User: What chemical problem does this site on inositol-1-monophosphatase from Bacillales pose for a nanobody?

Reply: The surface is largely helical and mixes greasy leucine and methionine side chains with charged and polar ones. A binder has to cover the nonpolar parts without stranding polar groups away from water. All structures and binding effects here are computed, not measured.

User: Here are the sequences, numbered sequentially along each chain rather than by an antibody scheme.

Target: MRNPEIKEWGMLAKQCALGAGKLIEEMLAHPLEVMYKSSASDLVTSVDRAVEQLVIDKIMKAYPDHGILGEEGLIACKPDEFDTVWMVDPIDGTTNFVHQQQNYCISIAVYHKGVCEVGVVYDPTREEMFYAERGGGAFLNDEPLQVKRNKEMKEALLSTSLFWNRRAMKSGLSEKMQHLAHRSRGIRVYGVAALELAYVAAGRLDAYISLNLNPWDYGAGRLLVEEAGCMISALDGTDLPFAERSSILAANPNLYNFLLEFLMERPL

Starting nanobody: EVQLQASGGGLVQAGGSLRLSCAASRSLSSFVIMGWYRQAPGKQRELVASIIFDGLIKYPDSVKGRFAISRDNAENTVYLQMNSLKPEDTAVYYCNTLDYNVQHFWGQGTQVTVSS

Each trial is compared with the baseline, the best design so far. What does H104L in the binder's CDR3 do?

Reply: It gives a poorer predicted binder. H104 donates or accepts hydrogen bonds through its ring, here pairing with target E26, while leucine makes no lasting contact. Losing that polar partner for the carboxylate probably explains the drop.

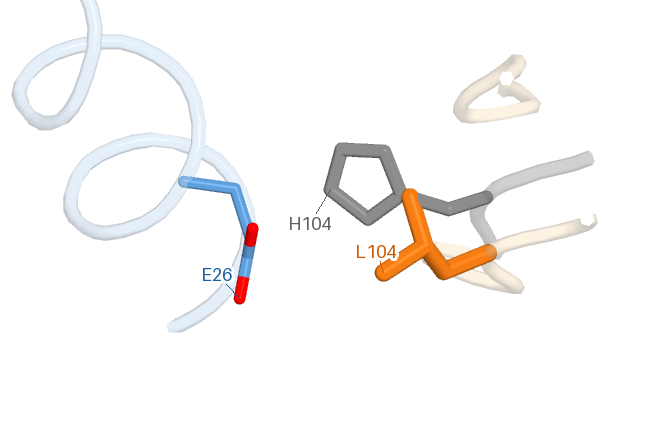
H104L near target E26, with the old side chain gray, the new one orange and target residues blue. Throughout, dashed lines are the polar contacts of just the one model drawn; the text follows the consensus of the predictions, so the two can differ.

User: And Y100P, in the same loop?

Reply: It scores far below the baseline. Tyrosine lies against target A50 and Q53, but with proline the complex cannot be placed reliably. Proline removes the broad side chain and restricts the backbone, and either could matter.

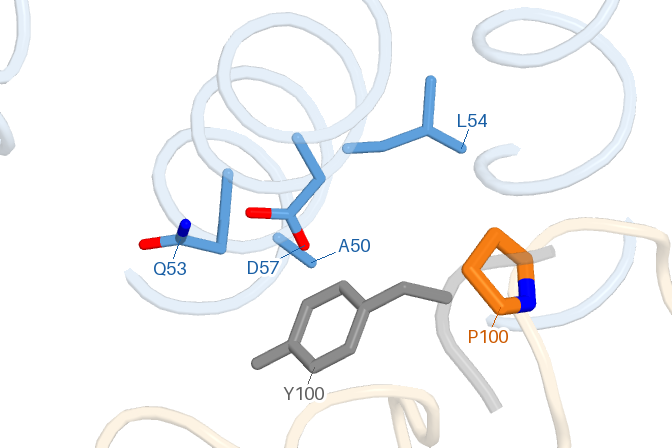
Y100P with target A50, Q53, L54 and D57.

User: What about F53V in CDR2?

Reply: The predicted effect is negative. The phenyl ring spans target S46, R49 and A50, and the valine variant has no dependable pose. A short, branched side chain probably cannot cover that stretch of helix.

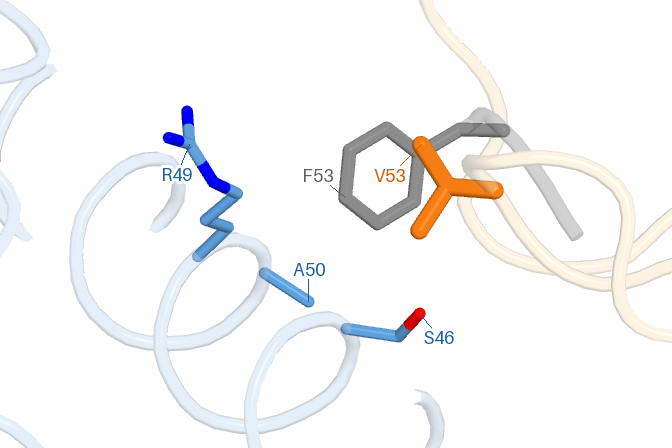
F53V with target S46, R49 and A50.

User: How does L98K in CDR3 fare?

Reply: It is expected to be a much weaker binder. L98 only grazes target L23 and E26. Lysine might seem a partner for E26, yet the binding geometry becomes uncertain. This spot may suit a compact nonpolar residue, though such light contacts say little.

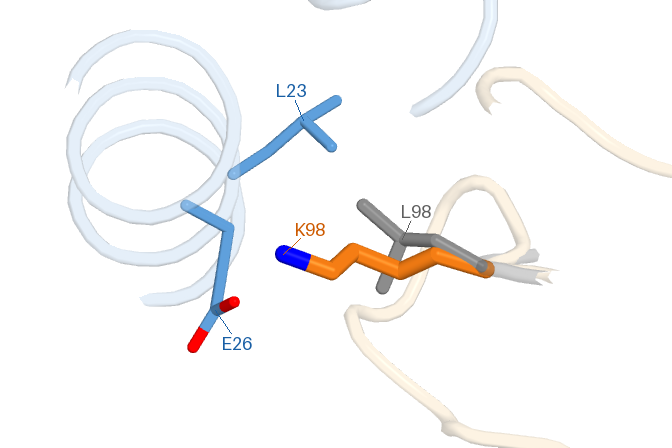
L98K, laid onto the earlier design's pose, with target L23 and E26.

User: What happens with I57P in CDR2?

Reply: It scores above the baseline and is carried forward. Neither residue touches the target consistently, but the binder shifts. Binder L47 reaches target M35, and I52 reaches Y36 and S46, while F53 and D54 lose hold of S46. Proline may act through loop shape, as direct contacts don't explain the gain.

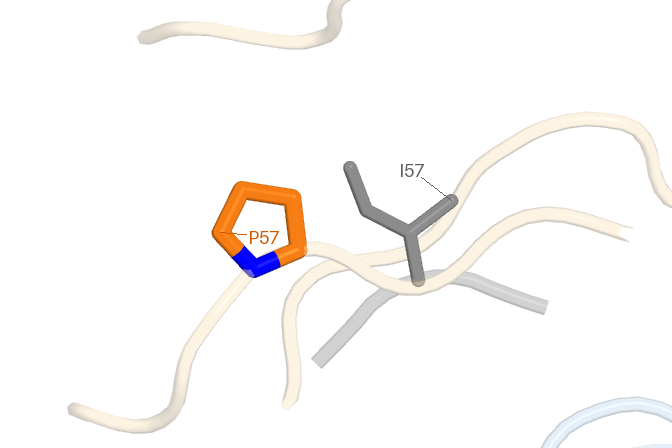
I57P, with no target residue close enough to be drawn.

User: What does Y100L do on that baseline?

Reply: The predicted effect is neutral, so tyrosine stays. Y100 now touches target L23, Q53 and L54. Leucine keeps Q53 and L54, although binder V32 loses target M27. An aromatic ring appears unnecessary if enough nonpolar bulk remains.

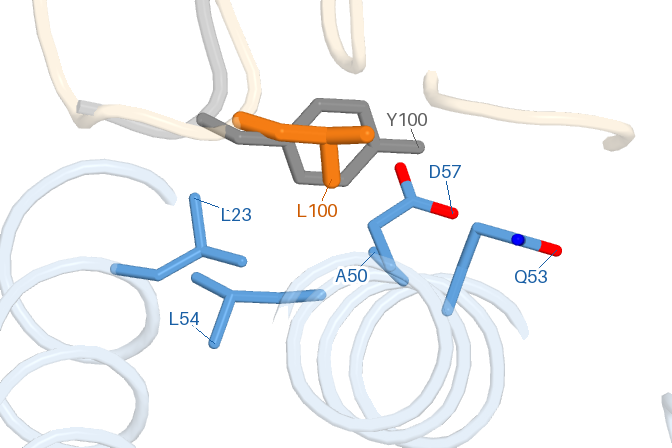
Y100L with target L23, A50, Q53, L54 and D57.

User: And Y100S?

Reply: This is a poorer predicted binder. Of tyrosine's partners, serine retains only target L54. Small and polar, it probably leaves bare the surface that tyrosine or leucine covers.

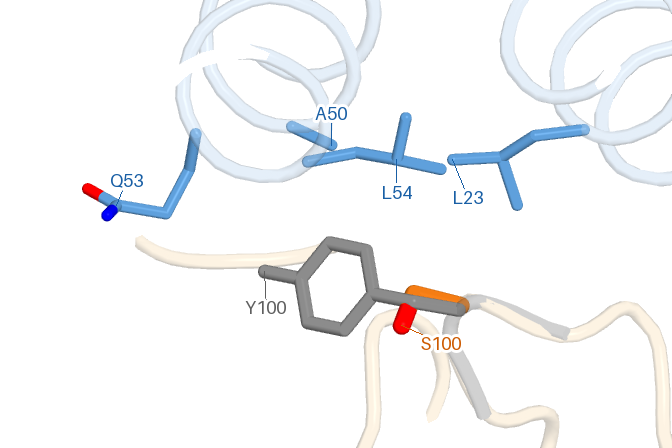
Y100S with target L23, A50, Q53 and L54.

User: What about L98H?

Reply: It scores far below the baseline. Leucine rests against target E26 in this pose, and histidine leaves the docking unresolved. With lysine also unfavorable, the position seems to tolerate polar or bulkier replacements poorly.

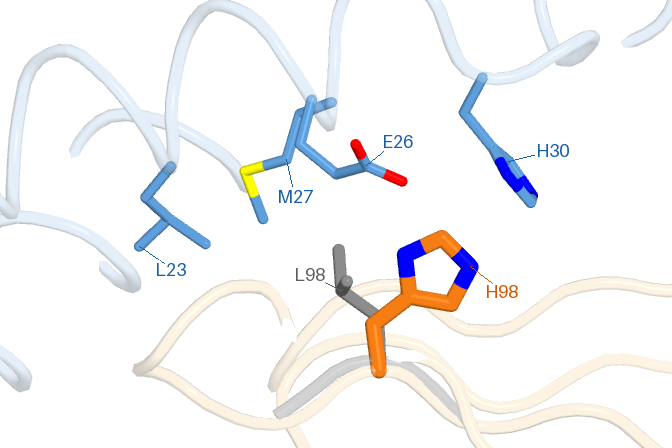
L98H with target L23, E26, M27 and H30.

User: How does K58G in CDR2 turn out?

Reply: It is expected to be a stronger binder and becomes the baseline. Lysine lies along target M35 and Y36 and forms a salt bridge with D42, whereas glycine merely brushes V34 and M35.

The pose moves. Binder F53 returns to target S46, D54 regains its hydrogen bond there, and V32 meets L23. In exchange, F53 leaves Q53 and L74, and L47 leaves M35. Removing the long side chain may let CDR2 settle more favorably.

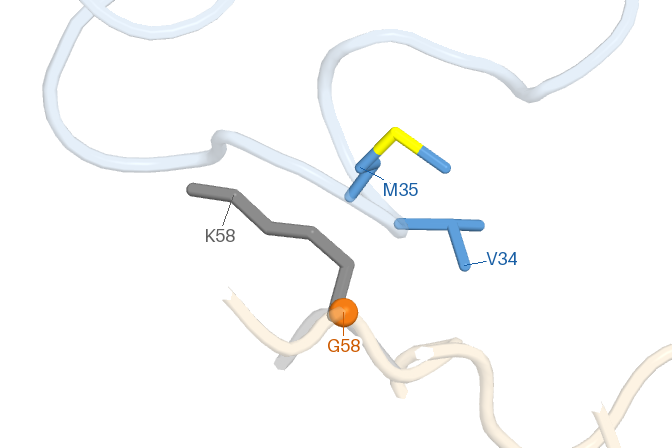
K58G, with the old binder laid onto the new pose, beside target V34 and M35.

User: What is the effect of V102P in CDR3?

Reply: It scores about level with the baseline, and valine is kept. Both compact, nonpolar residues touch target K22, L23 and E26. Elsewhere, binder S50 gains a hydrogen bond to target H30 while V32 loses L23, changes that may offset each other.

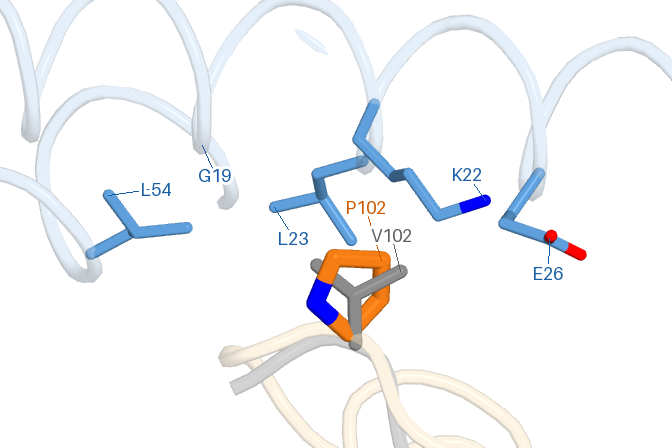
V102P with target G19, K22, L23, E26 and L54.

User: And G58R?

Reply: The predicted effect is negative, so glycine stays. Arginine goes beyond glycine's light touch, contacting target M35 and restoring the D42 salt bridge. The binder shifts: F53 gains target Q53 and L74, and S50 bonds to H30, but F53 and D54 lose S46, and Y100 loses A50. As with lysine, the salt bridge seems to come at the expense of a better pose.

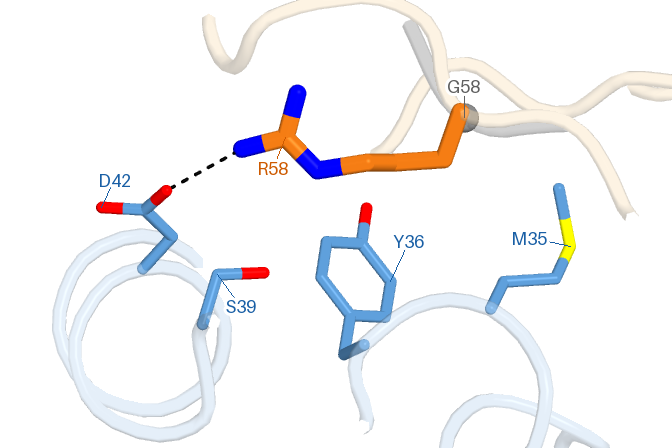
G58R, with the old binder laid onto the new pose, beside target M35, Y36, S39 and D42.

User: What does I33H in CDR1 do?

Reply: It is expected to be a weaker binder. Isoleucine sits against target M27 and H30, while histidine contacts L32 instead. The polar ring is probably a worse match for methionine's greasy side chain.

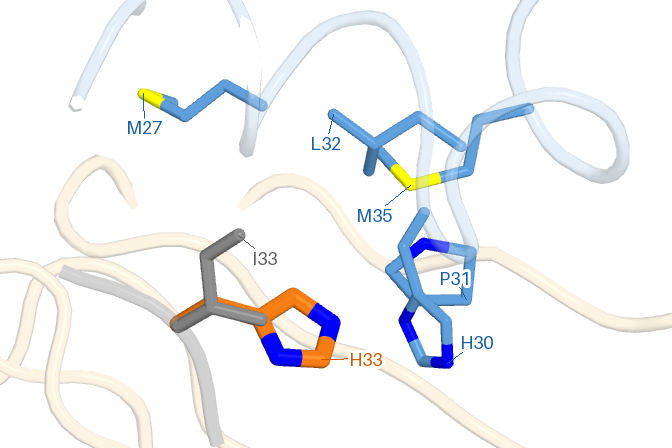
I33H with target M27, H30, P31, L32 and M35.

User: How about I52F in CDR2?

Reply: It is a better predicted binder and becomes the baseline. Isoleucine touches only target M35, whereas phenylalanine reaches M27, H30, L43 and S46. Binder S50 also nestles against H30 and hydrogen-bonds to it, though Y100 loses target L54 and V102 loses E26. The larger ring plausibly fills nonpolar space that isoleucine leaves open.

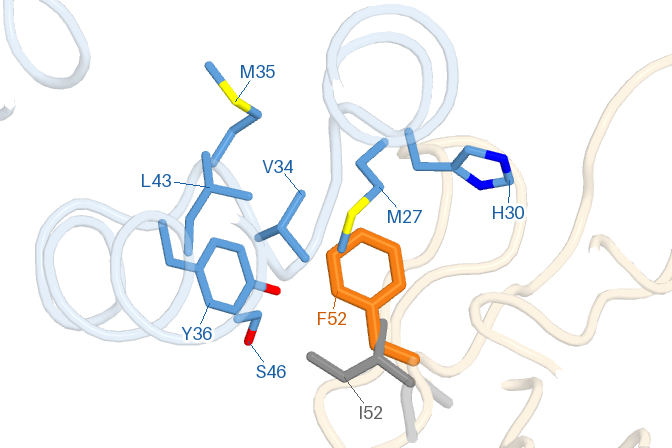
I52F with target M27, H30, V34, M35, Y36, L43 and S46.

User: What happens with D54H, in the same loop?

Reply: It scores below the baseline. Histidine keeps aspartate's hydrogen bond to target S46 and also leans on that residue. Binder F52 gains target L32 and L56 gains Y36, but F53 loses A50. The bulkier ring may disturb its neighbor, although the contacts don't settle the cause.

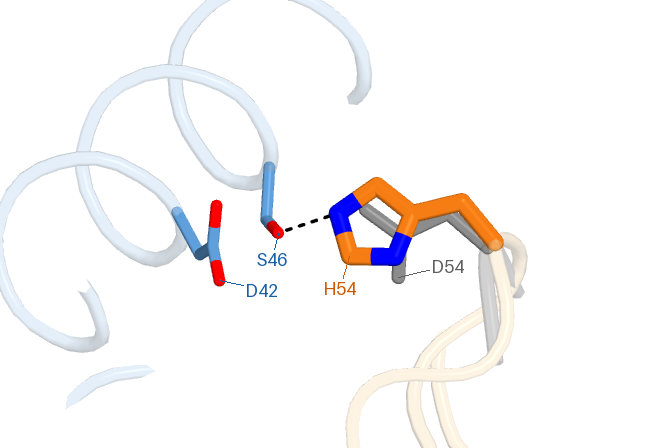
D54H with target D42 and S46.

User: And Y100R?

Reply: It is a much poorer predicted binder. Arginine keeps target Q53 and forms a salt bridge with D57, and binder V102 regains E26, but tyrosine's contact with A50 disappears. The charge pair apparently cannot replace nonpolar coverage, consistent with leucine being tolerated and serine faring worse.

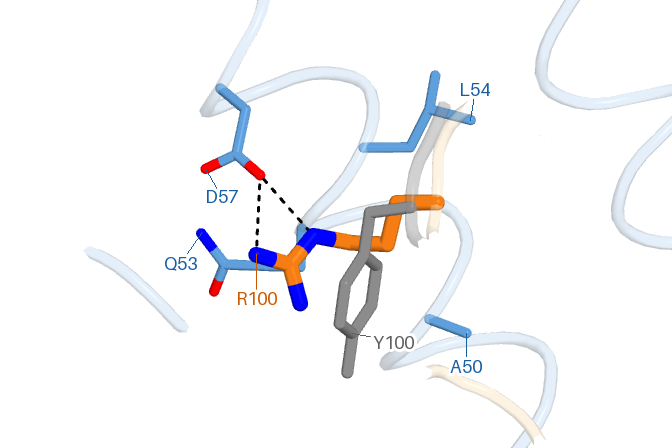
Y100R with target A50, Q53, L54 and D57.

User: Which design comes out best overall?

Reply: The one carrying I52F+I57P+K58G. It is expected to be a much stronger binder than the start, and its modelled interface is confident.

Final nanobody: EVQLQASGGGLVQAGGSLRLSCAASRSLSSFVIMGWYRQAPGKQRELVASIFFDGLPGYPDSVKGRFAISRDNAENTVYLQMNSLKPEDTAVYYCNTLDYNVQHFWGQGTQVTVSS

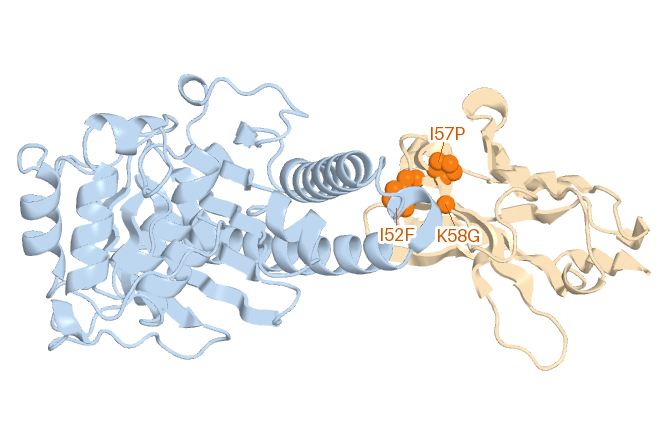
The whole final complex, with the target pale blue, the binder pale orange and side chains that differ from the start as orange spheres.

User: So what does this target want from a binder?

Reply: The predictions favor broad nonpolar coverage with well-placed hydrogen bonds. In CDR2, that means aromatic F52 against target M27, H30, L43 and S46, F53 across S46, R49 and A50, and small, polar D54 bonding to S46. Proline at binder position 57, which ends up against target E33, and glycine at 58 seem to help the loop settle.

Elsewhere on the binder, they favor I33 against target M27 and H30, L98 beside E26, and H104 hydrogen-bonded to E26. Position 100 suits tyrosine or leucine, and 102 valine or proline.

They disfavor valine at 53, histidine at 33 or 54, lysine or histidine at 98, proline or serine at 100, and leucine at 104. They also argue against long, positive side chains at 58 or 100, where a salt bridge to target D42 or D57 comes with weaker predicted binding.